# A minibinder against a MOSC domain-containing protein

The target was a MOSC domain-containing protein from Alphaproteobacteria, or possibly one domain of it.

Target sequence: MTVRLAQIRRHPIKGIGSEPLDEVILDQDAPMPGDRAWALQHENAEAAPTWQSRGNFLVVANGPKLAPVRATTGRDGRITLTHPERADLVISPGTDGPALIDWVKPLWPETSPAPRALVPAPPQGMADNGRAELSILNLASLRALSEAIGKPLEIERFRGNLILDGLEPWQEFDWIGQTLQIGRTTLEVTQRIQRCRATEANPDTGERDANVLRALHTGFGHRDFGVYAKVTHGGLVATGYEVTTP

Starting binder: DEEEEAKKMAKEYRKKFSKFQLGKLSDKEKKELYKMMKKLRKFQEKLEEKVTEEFDDDDDDDDDDDEEDELLDLFDEFNDLKKEFQVFEEAYNK

Predicted starting complex, target first:
């Protein structure tokens, strides 16, 4: 069976929003360009000049109504945000943090720390593992998980970057320490991604409608979905490209 | 009871960790970080066991979500701390 890059997704703001891409140029030892390039700090965030964990930011795990947000990056670097319950917003993230704060407040729980500031990512990016890496997801694993839960699940719950098809379920876990090739790009798979409650939120409605962590545990003996990878040789990747697996 | 102690430890460690600067750790701070990492690992093992017990218990899932939600939120908070420590552990070992 031929393994292919089925989707490419980017998440311009950590924890908030998602956009599909047809292609992207990946750079060695760097995160996907524009992925998690910004994050929205809440009022209790610690001051840090370096990478901070997701507990300092507004994320879907704590605010499931953020799940339906889409955040599309234009060529000029402006971000267009949409949500079914909000008017569209276009921001320049370096200057328009206050506008974003006002826009997200109705979607954020009043019991959680209020949004405070939109900040740029540190040089290594804002991946949840604290490294300049991206994520790889397996659609066969999604189908296996969906079957175990008894309903189809959306890949967007997992906020991944490179979404593959043509594999066996959980085959991507065998690649840790090994290299994939997509076009001229090579990626070393580094570790599994342990999942959090953000995956409970439906990406269309914002309702917590699936106990993904329990389903992963009871059906498969882990709470992981997808793997992190480091770009070891840069290049163009596009949807439909064949993936050379280890 | 144990959950309240866990919440206190998580707040304390997050505050202490936020004061460490990557690449500028004194010898004393490196020893403190190591002690915190050891305690965090031990407590993470306890939390993992509790999560496993909660998920293996079929009777509680749909009717008593508050306890599961609190446990998962606490587990997420400790996973966040673990990831913060990974950044410093990598710097320490270099």
């Amino acid at each position: 069976m031929t393994v292919r890059l089925a989707q490419i997704r980017r998440h311009p703001i950590k924890g908030i929003g998602s956009e599909p891409l047809d292609e992207v140029i990946l750079d060695q030892d760097a995160p996907m360009p524009g992925d998690r390039a910004w994050a929205l700090q809440h009022e209790n965030a610690e001051a840090a000049p370096t990478w901070q964990s997701r507990g300092n930011f507004l994320v879907v795990a704590n605010g499931p109504k953020l799940a339906p947000v889409r955040a599309t990056t234009g060529r000029d670097g402006r971000i267009t945000l949409t949500h079914p319950e909000r008017a569209d917003l276009v921001i320049s993230p370096g200057t328009d943090g206050p506008a974003l704060i006002d826009w997200v407040k109705p979607l954020w729980p009043e019991t959680s720390p209020a949004p405070r500031a939109l900040v740029p990512a540190p040089p290594q990016g804002m991946a949840d593992n604290g490294r300049a890496e991206l994520s790889i997801l397996n659609l066969a694993s999604l189908r296996a998980l969906s079957e175990a839960i008894g309903k189809p699940l959306e890949i967007e719950r997992f906020r991944g970057n490179l979404i593959l098809d043509g594999l066996e379920p959980w085959q991507e876990f065998d690649w840790i320490g090994q290299t994939l090739q997509i076009g001229r790009t090579t990626l070393e798979v580094t570790q599994r991604i342990q999942r959090c409650r953000a995956t409970e939120a439906n990406p269309d409605t914002g309702e917590r409608d699936a106990n993904v962590l329990r389903a992963l545990h009871t059906g498969f003996g882990h709470r992981d979905f997808g793997v992190y990878a480091k770009v070891t040789h840069g290049g163009l990747v596009a949807t439909g490209y064949e993936v050379t697996t280890p | 009871d144990e959950e309240e102690e866990a919440k206190k430890m998580a707040k304390e460690y997050r505050k202490k960790f936020s004061k460490f600067q990557l690449g500028k750790l004194s010898d004393k701070e490196k020893k403190e970080l190591y002690k915190m990492m050891k305690k965090l690992r031990k407590f993470q093992e306890k939390l993992e066991e509790k999560v496993t017990e909660e998920f293996d218990d079929d009777d509680d899932d749909d009717d008593d979500d508050d306890e599961e939600d609190e446990l998962l939120d606490l587990f997420d908070e400790f996973n966040d701390l673990k990831k913060e420590f990974q950044v410093f552990e990598e710097a320490y070992n270099k």

Nothing was measured in the laboratory: all structures and effects on binding are a model's predictions.

## Helix 2 and the target helix around His217

The first mutant carried Asp56Thr, replacing a binder aspartate that hydrogen-bonded to the target's His217. It ranked lower than the starting design, which remained the baseline. The model could not place it confidently, so the reason is uncertain, but neutral, branched threonine may have been a poorer partner for the histidine.

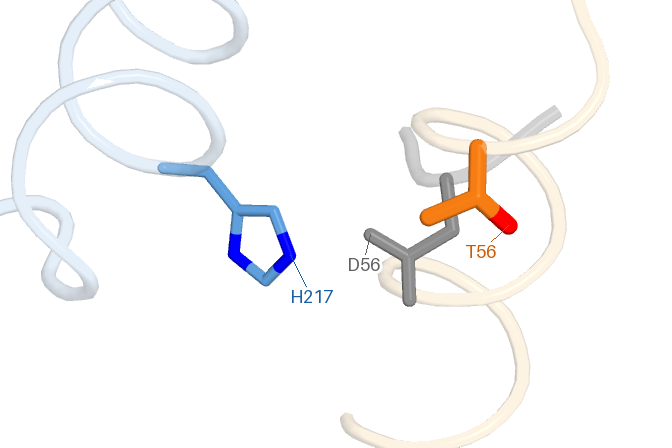
Asp56Thr, with the old side chain in gray, the new one in orange and the target's His217 in blue. Throughout, dashed lines are the polar contacts of just the one model drawn; the text goes by what most predictions agree on, which may be fewer bonds.

Glu48Trp, Phe55Glu and Asn79Thr came together. Glu48 had formed a salt bridge with target Arg223, Phe55 had rested against target Leu213, Arg214, His217 and Arg223, and Asn79 had hydrogen-bonded to target Gln194. The mutant was a poorer predicted binder. No reliable arrangement emerged; losing the aromatic ring or either polar link could have been responsible.

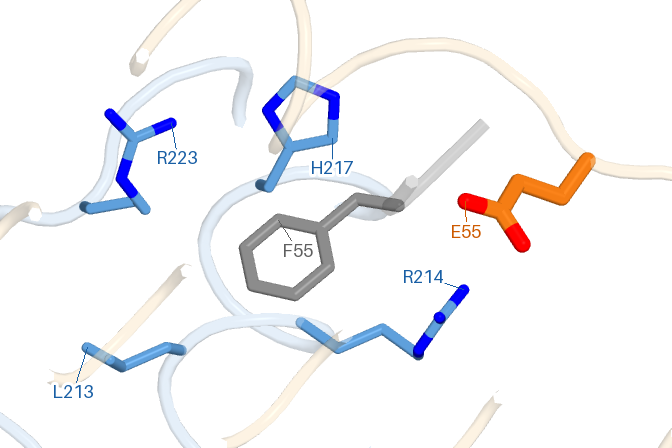
Phe55Glu, laid onto the earlier design's pose, with target Leu213, Arg214, His217 and Arg223.

Glu48Tyr and Phe55Leu altered the same salt bridge and ring, while Val87Ile changed a residue lying against target Trp51. The calculation disfavored the set. Its placement was again uncertain. Leucine is hydrophobic but lacks phenylalanine's flat face, which may have mattered, although that swap was not isolated.

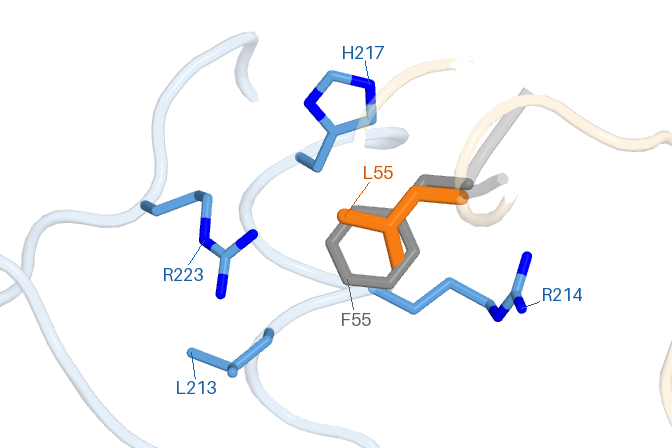
Phe55Leu with target Leu213, Arg214, His217 and Arg223.

Phe55Val and Val87Leu revisited those two packing sites alongside Arg14Gln, whose arginine had grazed target Ser53. This mutant was far inferior by the score. With no dependable structure, one can only suspect that valine was too short to span the surface the ring had covered.

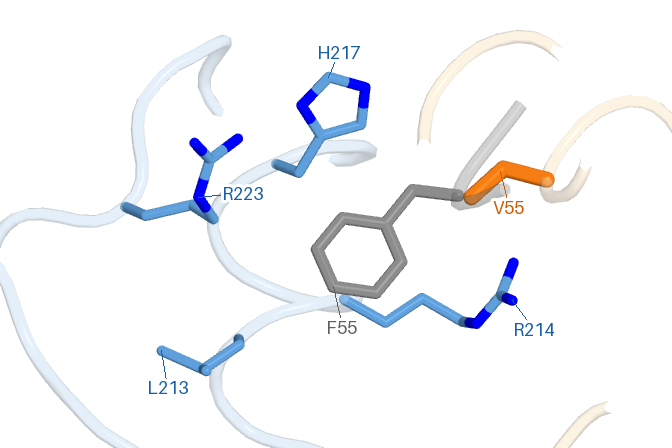
Phe55Val, overlaid on the earlier design's pose, with target Leu213, Arg214, His217 and Arg223.

## Helices 1 and 3, from target Arg197 to the Trp51 loop

Asp76Glu lengthened a helix 3 residue that lay against target Arg54 and Cys196 and paired with the arginine's charge. The swap was expected to enhance affinity, and the mutant became the baseline. Glutamate kept those contacts and added a hydrogen bond to the backbone of target Arg197, probably because the extra methylene brought its carboxylate within reach.

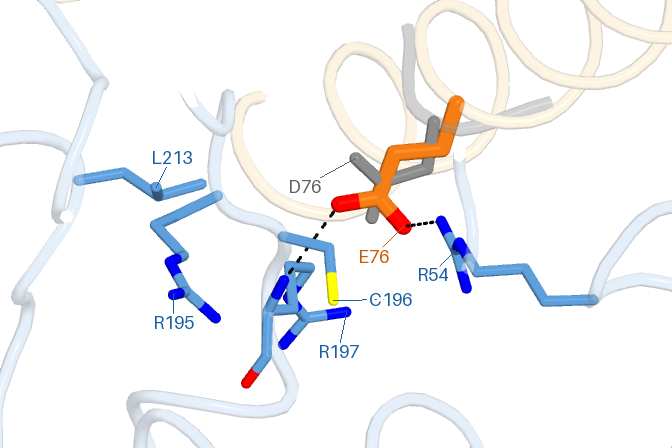
Asp76Glu with target Arg54, Arg195, Cys196, Arg197 and Leu213.

Next came Leu22Gln, Lys38Leu and Val87Leu. Leu22 had brushed target Thr50, Lys38 had no lasting contact, and Val87 had met target Trp51 and Gly130. The mutant ranked higher, and all three swaps were kept. Gln22 settled against Thr50 and Leu87 against Trp51. Binder Lys15, Phe17 and Gln21 also engaged target Glu46, Trp51 and Thr50, respectively. Closer seating of helix 1 may have outweighed the packing lost by binder Asp69 and Lys83.

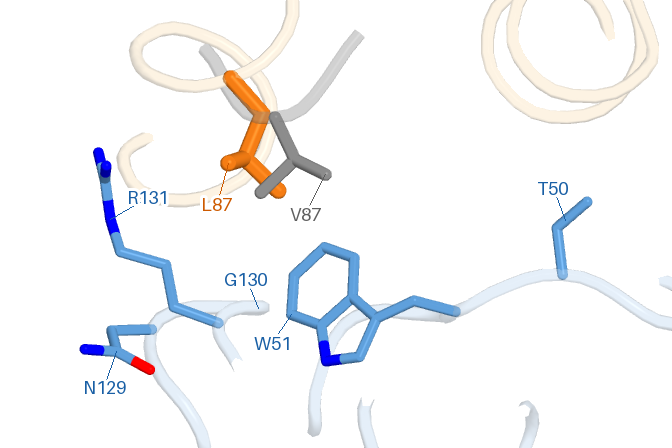
Val87Leu with target Thr50, Trp51, Asn129, Gly130 and Arg131.

Ser18Asn, Glu68Lys and Lys83Asn followed. Ser18 had skimmed target Ala48 and Thr50, and Lys83 target Trp51, Asp128 and Gln194, whereas Glu68 had bonded to target Asn211 and Arg214. The calculation favored this mutant, making it the baseline. Asn18 leaned on Ala48, and Asn83 nestled among target Trp51, Asp128 and Asn129, hydrogen-bonding to the Asp128 backbone. Lys68 lost hold of the target, so the amides' fit against these loops plausibly compensated.

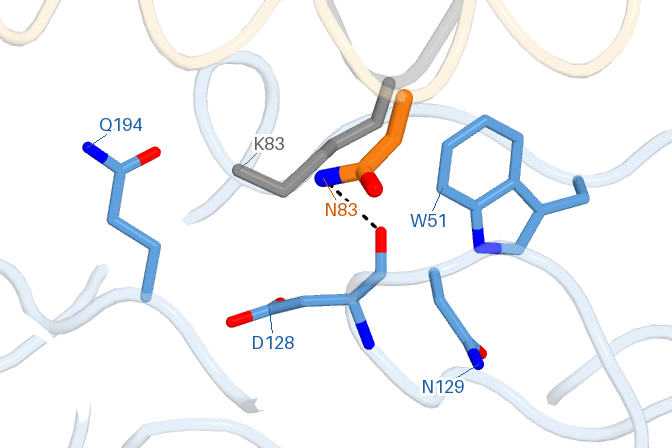
Lys83Asn with target Trp51, Asp128, Asn129 and Gln194.

Another mutant combined Phe17Tyr, Gln21Arg and Asp56Ser. Phe17 had touched target Trp51, Gln21 had hydrogen-bonded to target Thr50 and the Trp51 backbone, and Asp56 to target His217. It ranked far lower. Ser56 preserved its bond, but Tyr17 disengaged and Arg21 touched Thr50 without either hydrogen bond, pointing to helix 1 as the likelier cause.

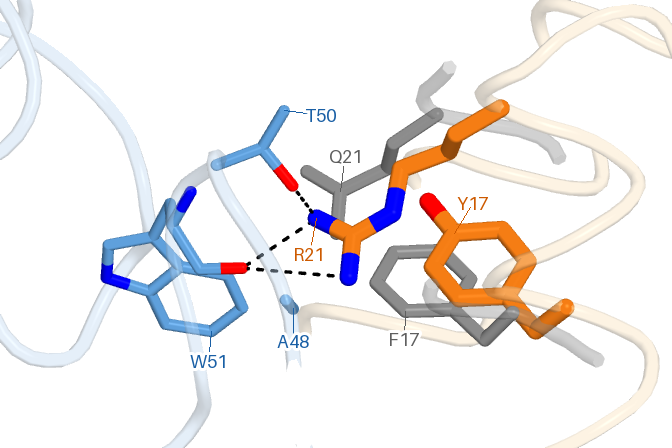
Gln21Arg and Phe17Tyr with target Ala48, Thr50 and Trp51.

## The rim and the target's arginines

In the mutant bearing Thr52Ser, Glu54Leu and Asn93Phe, only Thr52 had contacted the target, lightly, at His217 and Arg223. The ranking was essentially unchanged, and the baseline stood. Ser52 behaved like threonine, and neither new hydrophobic side chain found a steady partner, which probably explains the indifference.

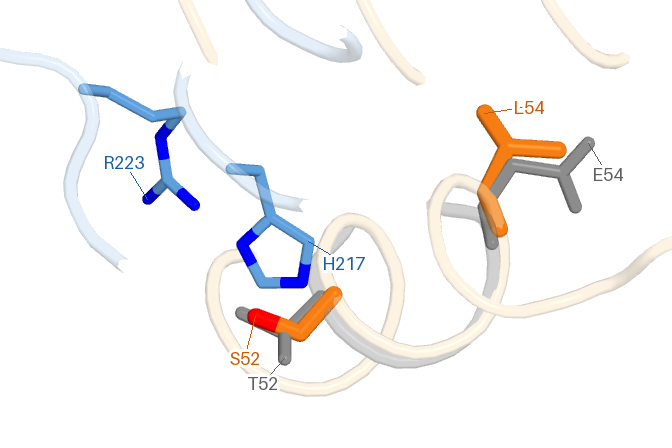
Thr52Ser and Glu54Leu with target His217 and Arg223.

Thr52Ser returned with Asp73Asn and Leu87Val. Asp73 had formed a salt bridge with target Arg197, and Leu87 had covered target Trp51, Gly130 and Arg131. The mutant was about level by the score and was not adopted. Ser52 hydrogen-bonded to target Arg223 and Asn73 to Arg197, while Val87 reached only Trp51. These changes were either minor or offset one another.

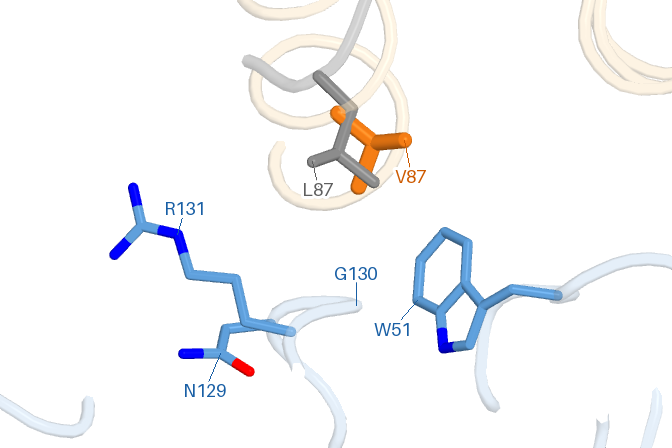
Leu87Val with target Trp51, Asn129, Gly130 and Arg131.

Asn18Val, Phe55Gln and Glu76Arg replaced, in turn, the amide on target Ala48, the ring against the target's His217 helix, and the acid linking target Arg54 and Arg197. They were expected to reduce affinity greatly. Val18 shifted to target Glu46, and Gln55 met target Arg214 and Arg223 but left Leu213 and His217. Arg76 put a positive charge beside Arg197, which lost its salt bridge to binder Asp69. Repulsion and reduced packing probably both contributed.

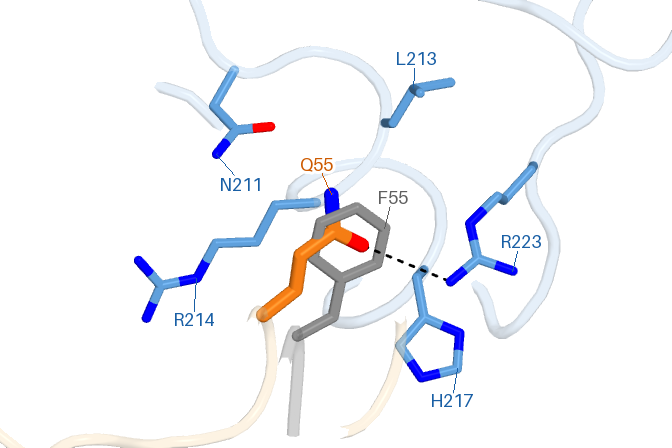
Phe55Gln with target Asn211, Leu213, Arg214, His217 and Arg223.

Gln44Lys and Asp65Glu changed residues without stable target contacts, and the accompanying Gln86Asn shortened one that just reached target Arg131 and Gln191. The mutant was a better predicted binder and became the baseline. None of the new side chains held on to the target. Binder Lys82 gained packing against target Gln194, but the contacts do not clearly explain the result.

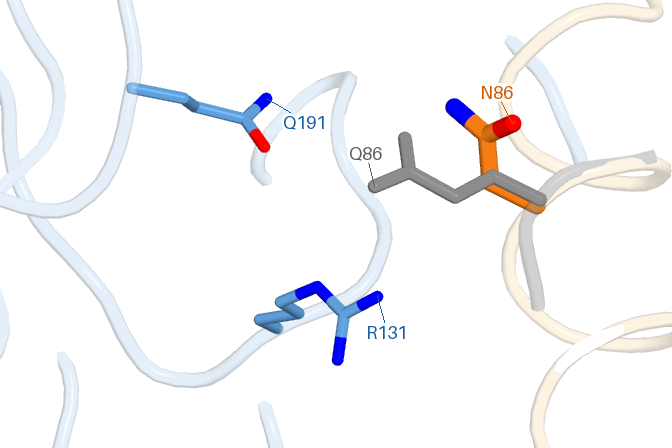
Gln86Asn with target Arg131 and Gln191.

## Polar contacts at target Ser53, Arg131 and Arg223

Gln21Ile, Glu84Tyr and Glu90Trp replaced three polar residues. Gln21 had bonded to target Thr50 and Trp51, Glu84 had lain against Trp51 and bonded to target Ser53, and Glu90 had paired with target Arg131. The calculation strongly disfavored the mutant. Tyr84 retained its partners, but Ile21 could not make glutamine's hydrogen bonds and Trp90 made no steady contact. The salt bridge from binder Asp80 to target Arg54 also vanished. These losses probably outweighed new hydrogen bonds elsewhere.

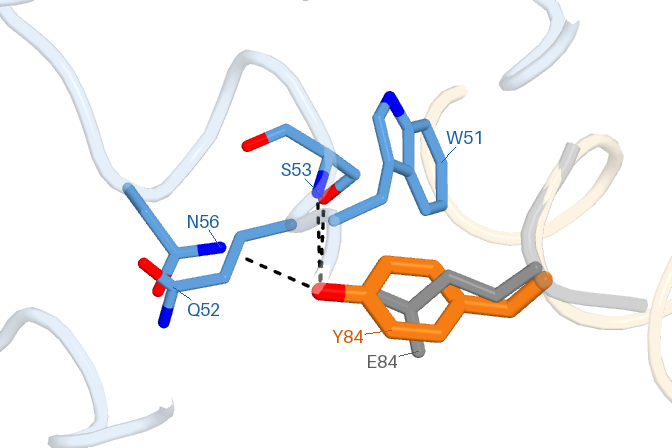
Glu84Tyr with target Trp51, Gln52, Ser53 and Asn56.

Thr52Glu, Phe75Ile and Glu90Asp were then combined. Thr52 by now hydrogen-bonded to target Arg223, Phe75 had no persistent contact, and Glu90 held target Arg131. The result was a much poorer predicted binder. Glu52 lay against target His217, Ile75 grazed Arg223, and Asp90 kept the salt bridge. Binder Asn79 and Lys82 both lost target Gln194, suggesting that helix 3 had shifted.

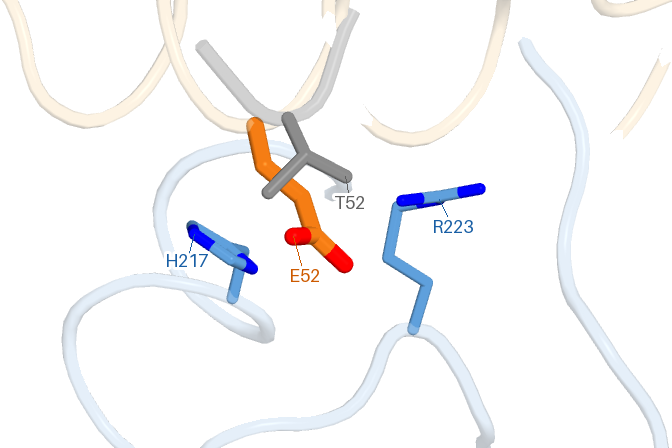
Thr52Glu with target His217 and Arg223.

Gln22Met, Asp69Ser and Glu84Asp altered, respectively, a contact with target Pro49, a salt bridge to target Arg197, and contacts with target Trp51 and Ser53. The mutant ranked about even with the baseline, which was retained. Met22 still met Pro49, Ser69 hydrogen-bonded to Arg197, and Asp84 kept both partners, so each was apparently an adequate substitute.

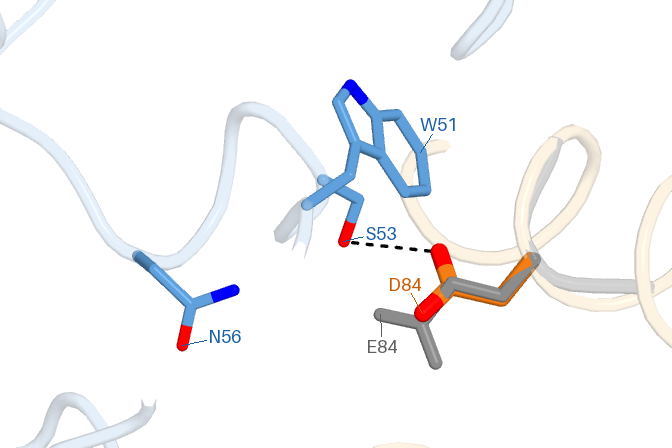
Glu84Asp with target Trp51, Ser53 and Asn56.

Thr52Glu and Glu90Asp reappeared with Glu48Asp. Both Glu48 and Thr52 had engaged target Arg223, and Glu90 target Arg131. The mutant was inferior by the score. All three new acids formed salt bridges, yet binder Phe55 left Arg223 as binder Phe75 moved against it, and the links to target Gln194 were again lost. The added ion pair may not have repaid that rearrangement.

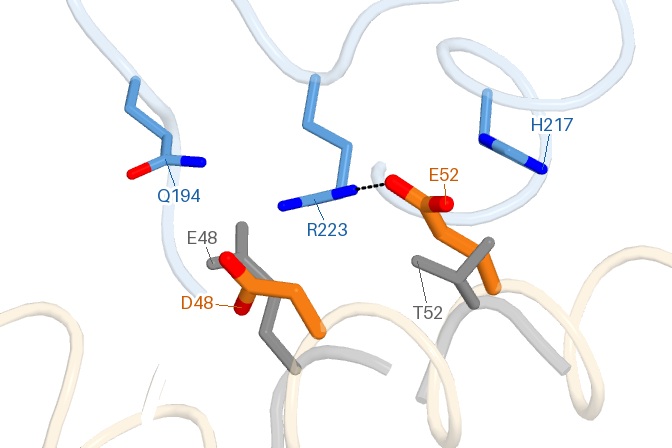
Thr52Glu and Glu48Asp with target Gln194, His217 and Arg223.

## The interface as a whole

The best design carried Ser18Asn, Leu22Gln, Lys38Leu, Gln44Lys, Asp65Glu, Glu68Lys, Asp76Glu, Lys83Asn, Gln86Asn and Val87Leu. It ranked far higher than the start, and its interface was predicted with confidence.

Final sequence: DEEEEAKKMAKEYRKKFNKFQQGKLSDKEKKELYKMMLKLRKFKEKLEEKVTEEFDDDDDDDDDEDEKDELLDLFEEFNDLKNEFNLFEEAYNK

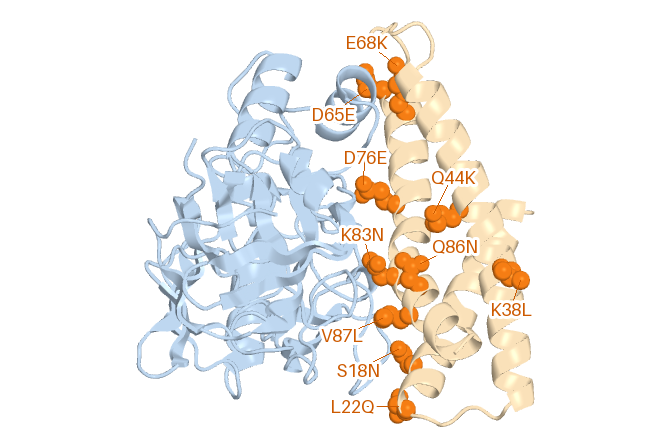
The final complex, with the target in pale blue, the binder in pale orange and side chains that differ from the start as orange spheres.

The predictions favor a binder whose helix 3 presents acids to the target's Arg54, Arg197 and Arg131. Glutamate at binder position 76, reaching the Arg197 backbone, was the only gain isolated in a single swap. Neutral hydrogen-bonding residues were tolerated at 69 or 73.

Around the target's Trp51 and nearby loops, the favored binder had Phe17, the amides Gln21 and Asn83 bonding to exposed backbone, and leucine or valine at 87. Against target His217 and Arg223, it kept Glu48, aromatic Phe55, Asp56 and a small hydroxyl residue at 52.

The calculations argue against threonine at binder position 56. They also discourage replacing binder Phe55, Gln21, Glu48 or Glu90, placing arginine at 76 or glutamate at 52, and disturbing the contacts with target Gln194, although these warnings all rest on mutants with several swaps.